The starting design was a 73-residue, three-helix minibinder set against an ArsR family DNA-binding transcriptional regulator from the Terrabacteria group.

Target sequence: MHASTHPPAWSEDVVTLAVEVLRVLADPTRLQLAGLLLDEERSVSELAAALGKPTPAVSQHLAKMRMARLVITRKQGTSVLYRVENDHVRQLVTDAIGHVEHLLDDVPAHHRVAGES

Starting binder sequence: SLEEQKEKYIASAREMRAIAEKSYAEKGDIYYKILIEVFEDDIDLFEAEGLSEIANELKVEVESLKKELEERQ

The binder lay on the target mainly through its first two helices. Its Tyr9, Phe46, Leu51 and Ile54 gathered around target Pro56, while its Met16, Ile19, Tyr31 and Leu35 met target Met67. Binder Asp41 formed salt bridges with target Arg66 and Lys75, and binder Glu49 hydrogen-bonded to target Ser45 and Thr55. All structures and binding outcomes here were predicted by computer, not measured.

## Mutant 1: Leu35

The interaction made by the Leu35→Lys mutant was predicted to lose much of its strength against the starting design, the initial baseline. Leu35, on helix 2, had rested against target Met67, and with lysine the binder could not be placed reliably. A charge was probably ill suited to this nonpolar contact.

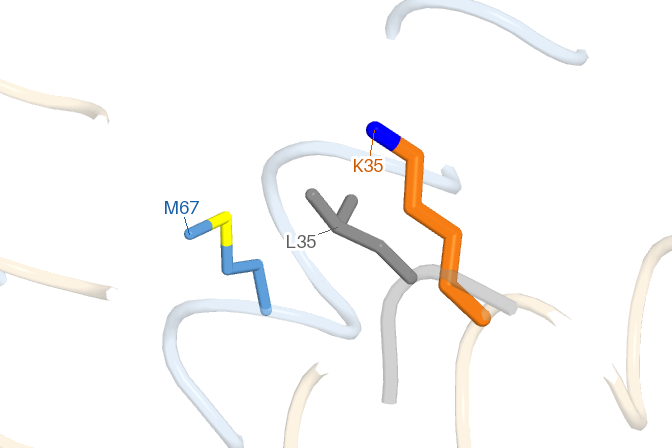
Leu35→Lys overlaid on the baseline pose beside target Met67, with the old side chain gray, the new one orange and the target residue blue. Dashes in these pictures mark polar contacts in a single prediction; only those that persist from model to model count as bonds in the text.

## Mutant 2: Glu49

The Glu49→Tyr mutant's affinity was estimated to be far lower than the baseline's. On helix 2, glutamate had hydrogen-bonded to target Ser45 and Thr55, whereas tyrosine only grazed Ser45. A carboxylate apparently suited these hydroxyls better than a bulky ring, and new polar contacts elsewhere did not compensate.

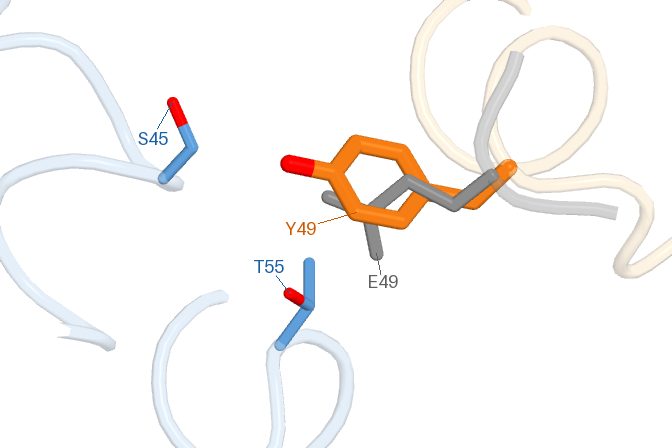
Glu49→Tyr with target Ser45 and Thr55.

## Mutant 3: Ser12, Glu49, Ile54

Ser12→Leu, Glu49→Thr and Ile54→Thr were modeled together and appeared to impair binding. Leu12 kept serine's contact with target Gln60 and also reached Lys64. However, the shorter Thr49 lost the hydrogen bonds to target Ser45 and Thr55, and both Thr54 and the unchanged Tyr9 let go of target Pro56. Any of these losses could have contributed.

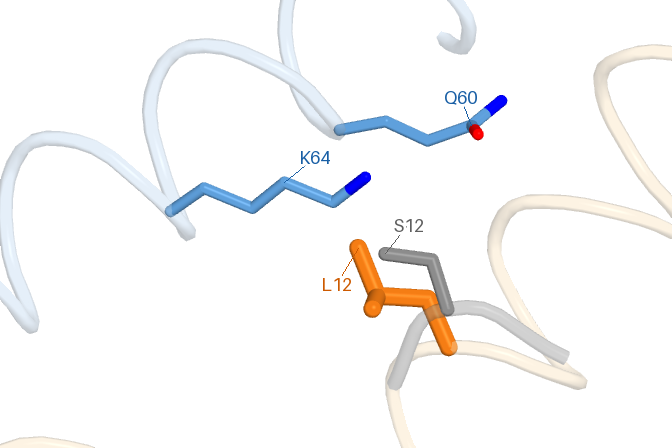
Ser12→Leu with target Gln60 and Lys64.

## Mutant 4: Ile34

For the Ile34→Arg mutant, predicted affinity rose, making it the new baseline. Isoleucine on helix 2 had only skimmed target Arg66, Met67 and Arg69. Arginine settled against Met67 and Arg69, although binder Ile19 left Met67. The longer side chain's packing seemingly outweighed the cost of bringing positive charges together.

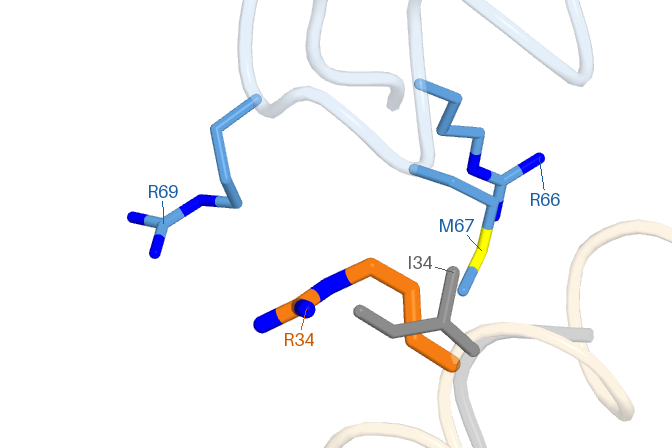
Ile34→Arg with target Arg66, Met67 and Arg69.

## Mutant 5: Ser12, Tyr31, Asp41

In silico, the affinity of the Ser12→Asn, Tyr31→Leu and Asp41→Gly mutant declined steeply. Asn12 still met target Gln60, but Leu31 kept little of tyrosine's contact with target Met67. Gly41 gave up salt bridges to target Arg66 and Lys75 and packing against Val80. Since glycine also destabilizes helices, it was a plausible culprit, though never tested alone.

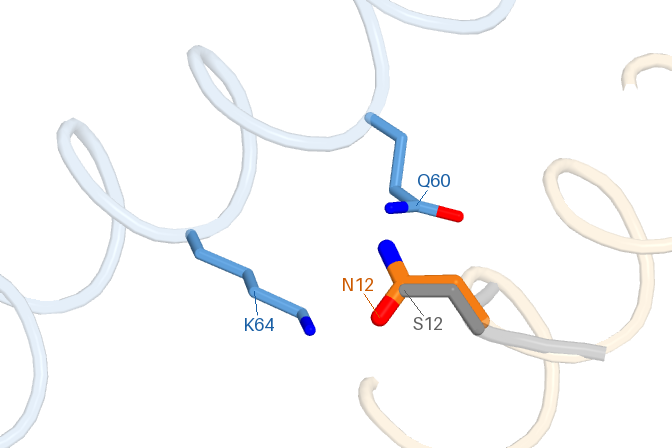
Ser12→Asn with target Gln60 and Lys64.

## Mutant 6: Tyr9, Met16, Asp42

The changes were Tyr9→His, Met16→Ile and Asp42→Asn, and the predicted hold on the target was looser. His9 stayed against target Pro56 and hydrogen-bonded to Gln60 but lost Ser59. Ile16 retained target Ala63 without methionine's reach to Lys64 and Met67. Asn42 hydrogen-bonded to target Ser59 and Gln60, where aspartate had made little contact. The whole binder also shifted, obscuring each change's role.

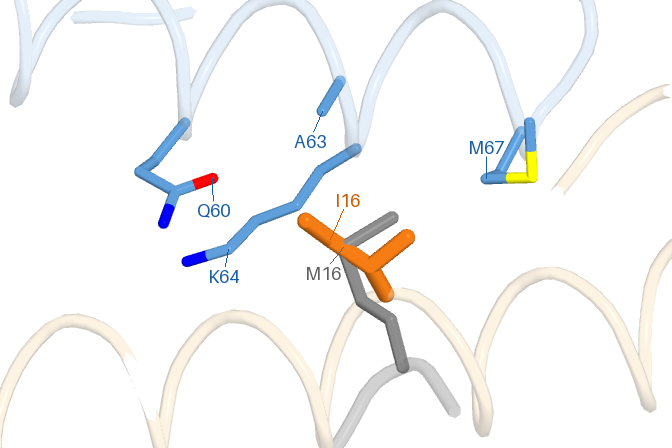
Met16→Ile with target Gln60, Ala63, Lys64 and Met67.

## Mutant 7: Tyr9

With Tyr9→Ser, the modeled interaction lost a great deal of strength against the baseline. The ring on helix 1 had covered target Pro56, Ser59 and Gln60, whereas serine offered only a hydrogen bond to Gln60. Binder Met16 also lost target Met67. Aromatic rings pack well against proline, and the new polar contacts were apparently a poor substitute.

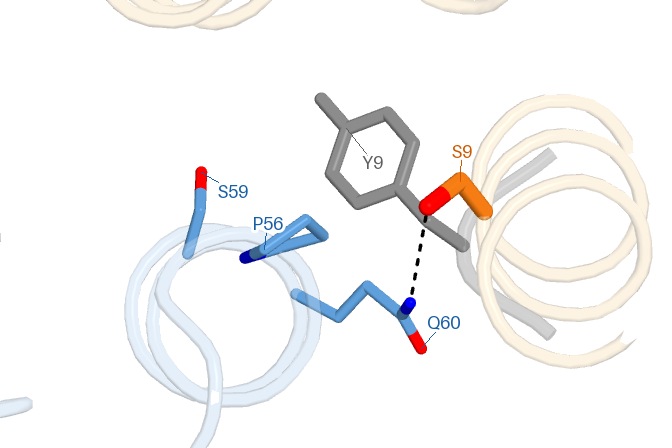
Tyr9→Ser with target Pro56, Ser59 and Gln60.

## Mutant 8: Arg34, Leu45, Leu51

With Arg34→Gln, Leu45→Ala and Leu51→Asn, affinity was estimated to be lower than the baseline's. Gln34 kept target Met67 but lost Arg69. Ala45 gave up leucine's packing against target Val44 and Thr55, and Asn51, in the binder's loop, left target Pro56. Reduced nonpolar contact was a likely cause.

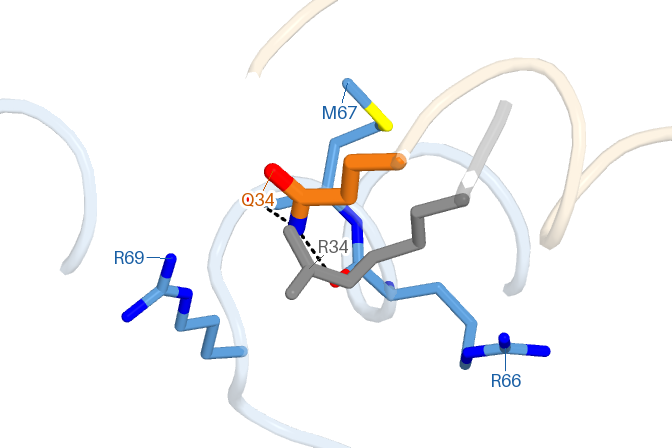
Arg34→Gln with target Arg66, Met67 and Arg69.

## Mutant 9: Arg34, Val38, Asp41

Modeled together, Arg34→Trp, Val38→Glu and Asp41→Lys appeared to impair binding severely. The original helix 2 residues had spanned target Ala63, Arg66, Met67, Arg69, Lys75 and Val80. No dependable arrangement emerged for the mutant, so its contacts were unknown. Lys41 may have been repelled by target Arg66 and Lys75, aspartate's former partners.

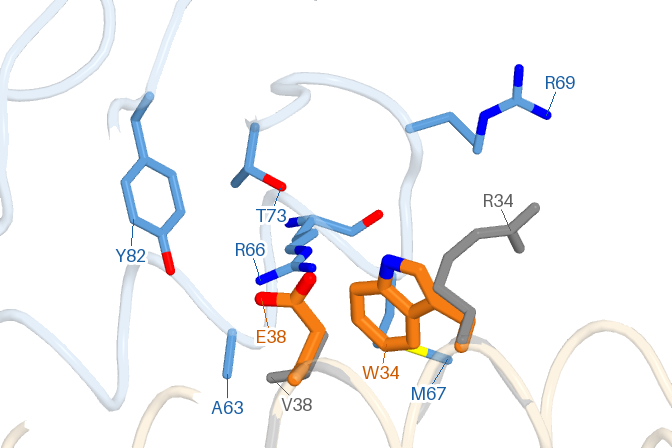
Arg34→Trp and Val38→Glu overlaid on the baseline pose, with target Ala63, Arg66, Met67 and Arg69.

## Mutant 10: Gln5, Glu37, Leu45

For the Gln5→Arg, Glu37→Gln and Leu45→Phe mutant, predicted affinity fell sharply, and the binder's placement became uncertain. Gln5 had touched target Pro54 and Ala57, Glu37 had paired with target Arg66, and Leu45 had fitted against target Val44 and Thr55. Removing the salt bridge or crowding leucine's site could have been responsible.

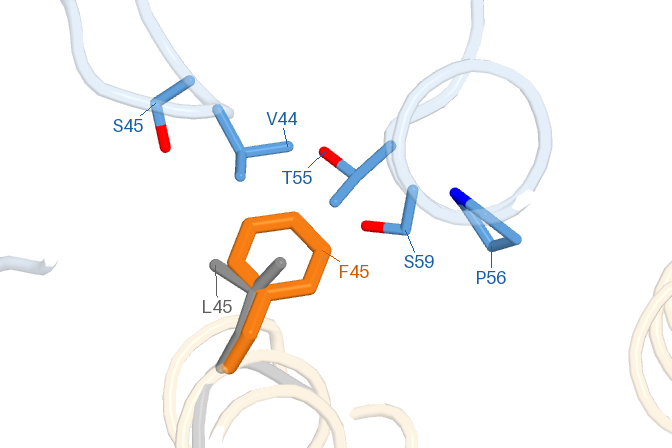
Leu45→Phe overlaid on the baseline pose, with target Val44, Ser45, Thr55, Pro56 and Ser59.

## Mutant 11: Lys67

In silico, the Lys67→Glu mutant's affinity was on par with the baseline's. Neither side chain at this helix 3 position made lasting contact with the target, which probably explained why reversing the charge mattered so little. The change was not kept.

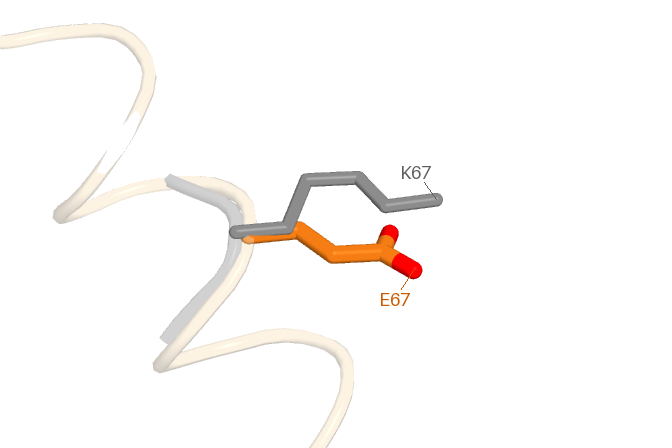
Lys67→Glu, with no target residue near enough to draw.

## Mutant 12: Leu2, Tyr9, Leu45

The changes were Leu2→Ala, Tyr9→Phe and Leu45→Ile, and their computed effect was a looser hold. Ala2 lost leucine's contact with target Pro56, while Phe9 preserved the ring's packing against target Pro56, Ser59 and Gln60. Ile45 kept target Val44 but exchanged Thr55 for Val80. The contacts pointed toward the leucine replacements, without excluding a role for tyrosine's hydroxyl.

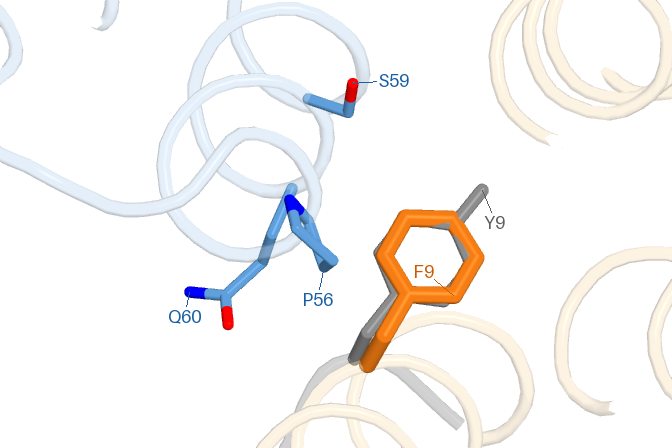
Tyr9→Phe with target Pro56, Ser59 and Gln60.

## Mutant 13: Tyr9, Lys27, Leu35

The interaction made by the Tyr9→Leu, Lys27→Arg and Leu35→Val mutant was predicted to weaken greatly, and no trustworthy complex emerged. Previously, Tyr9 had covered target Pro56, Ser59 and Gln60, Lys27 had paired with target Glu20, and Leu35 had met target Met67. Shrinking side chains at both nonpolar patches may have removed too much packing.

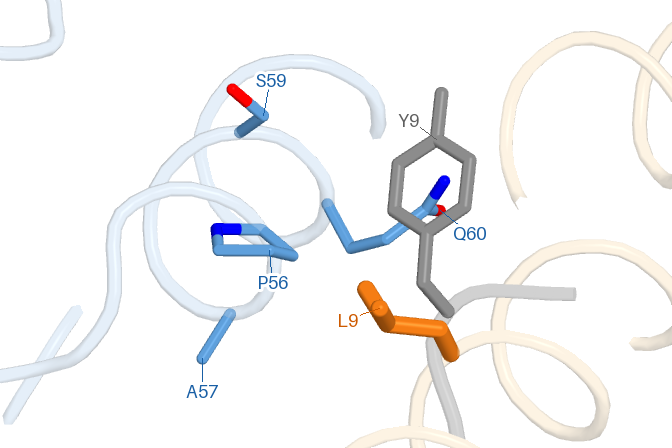
Tyr9→Leu with target Pro56, Ala57, Ser59 and Gln60.

## Mutant 14: Glu26, Lys27, Ser64

With Glu26→Phe, Lys27→Arg and Ser64→Leu, affinity was estimated to be higher, and all three joined Arg34 in the baseline. Glu26 on helix 1 had lacked a stable partner, but phenylalanine lay against target Asp13 and Leu17. Arg27 maintained the salt bridge to target Glu20, and binder position 64 stayed out of the interface. Replacing an acid with a nonpolar ring near an aspartate and a leucine plausibly helped, though no mutant isolated that change.

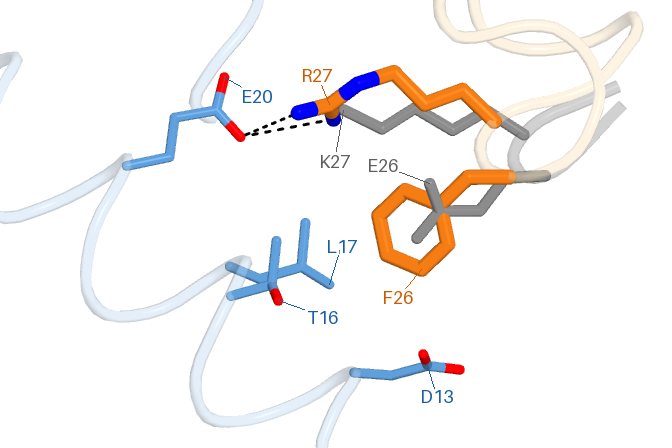
Glu26→Phe and Lys27→Arg with target Asp13, Thr16, Leu17 and Glu20.

## Mutant 15: Gln5, Lys6, Val38

When Gln5→Lys, Lys6→Ala and Val38→Pro were modeled, they appeared to impair binding badly. Binder position 5 still met target Ala57, and position 6 still only brushed target Pro56. Pro38 kept target Arg66 but lost Ala63, while binder Phe26 and Arg27 lost their partners. Proline cannot donate a backbone hydrogen bond and may have distorted helix 2.

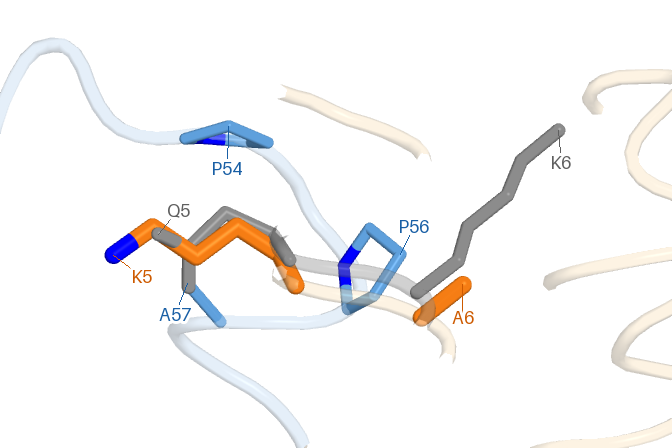
Gln5→Lys and Lys6→Ala with target Pro54, Pro56 and Ala57.

## Mutant 16: Val38

For the Val38→Ser mutant, predicted affinity stayed about level with the baseline. Serine preserved valine's contact with target Arg66 but not with Ala63, suggesting that the latter was dispensable and that a small polar side chain could fit. Valine was retained.

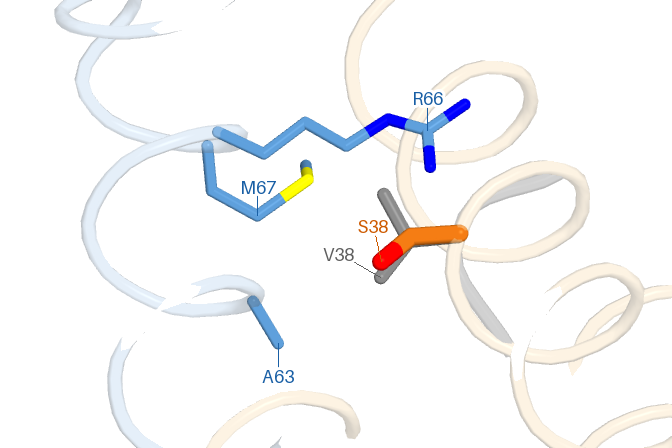
Val38→Ser with target Ala63, Arg66 and Met67.

## Mutant 17: Val38

In silico, the Val38→Tyr mutant's affinity declined far below the baseline's. Tyrosine touched target Arg66 and Met67 instead of Ala63 and Arg66, and neighboring binder Glu37 lost its salt bridge to Arg66. Because serine had been tolerated, excess bulk was a likelier cause than losing Ala63.

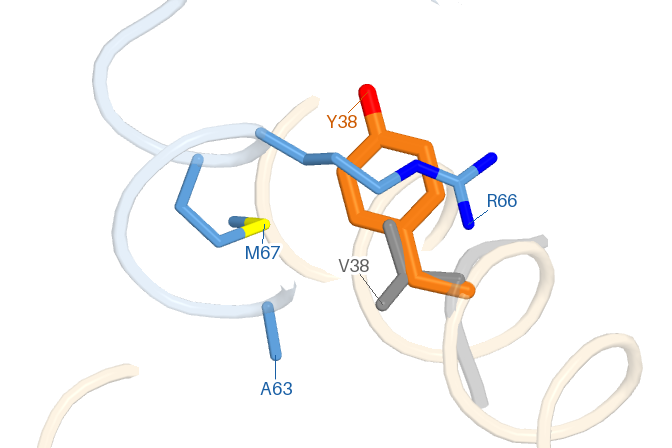
Val38→Tyr with target Ala63, Arg66 and Met67.

## Mutant 18: Lys8

The change was Lys8→Glu, and the predicted hold was neither appreciably tighter nor looser. Both side chains on helix 1 merely grazed target Gln60, so their charge probably mattered little. Nearby, binder Leu2 left target Pro56, while binder Gln5 moved there from target Ala57. The change was not carried forward.

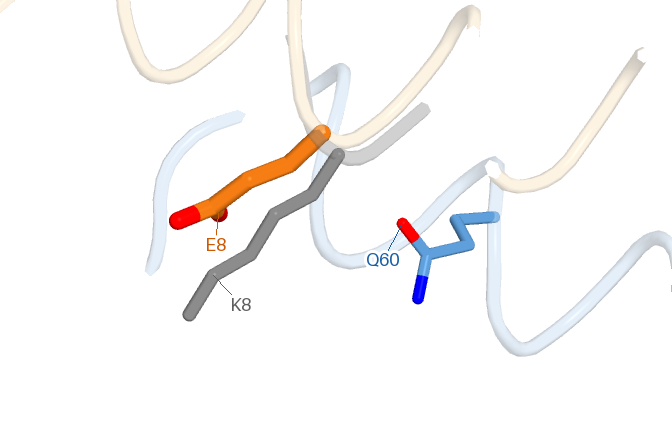
Lys8→Glu with target Gln60.

## What the predictions favored

The best design was mutant 14, carrying Glu26→Phe, Lys27→Arg, Ile34→Arg and Ser64→Leu. It was predicted to bind far better than the starting design, with a confidently modeled interface.

Final binder sequence: SLEEQKEKYIASAREMRAIAEKSYAFRGDIYYKRLIEVFEDDIDLFEAEGLSEIANELKVEVELLKKELEERQ

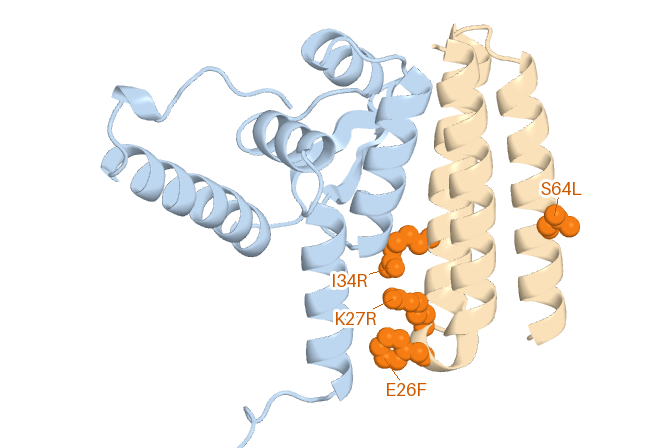
The final complex, with the target pale blue, the binder pale orange and side chains differing from the start as orange spheres.

The predictions favored a binder that covered target Pro56 and Met67 with substantial, largely nonpolar side chains. Around Pro56, this meant an aromatic ring at binder position 9, supported by Leu2, Phe46, Leu51 and Ile54, with Leu45 nearby. Around Met67, it meant binder Met16, Tyr31 and Leu35, plus the long reach of Arg34. The best design also extended to target Asp13 and Leu17 through Phe26.

The favored polar residues complemented their partners: binder Glu49 for target Ser45 and Thr55, acids at binder positions 37 and 41 for the target's basic Arg66 and Lys75 patch, and a base at binder position 27 for target Glu20. Binder position 38 did best with a small side chain, valine or serine.

Single changes argued most clearly against serine at binder position 9, lysine at 35, and tyrosine at 38 or 49. Combined changes cautioned, less conclusively, against removing the interface acids or putting glycine or proline into helix 2.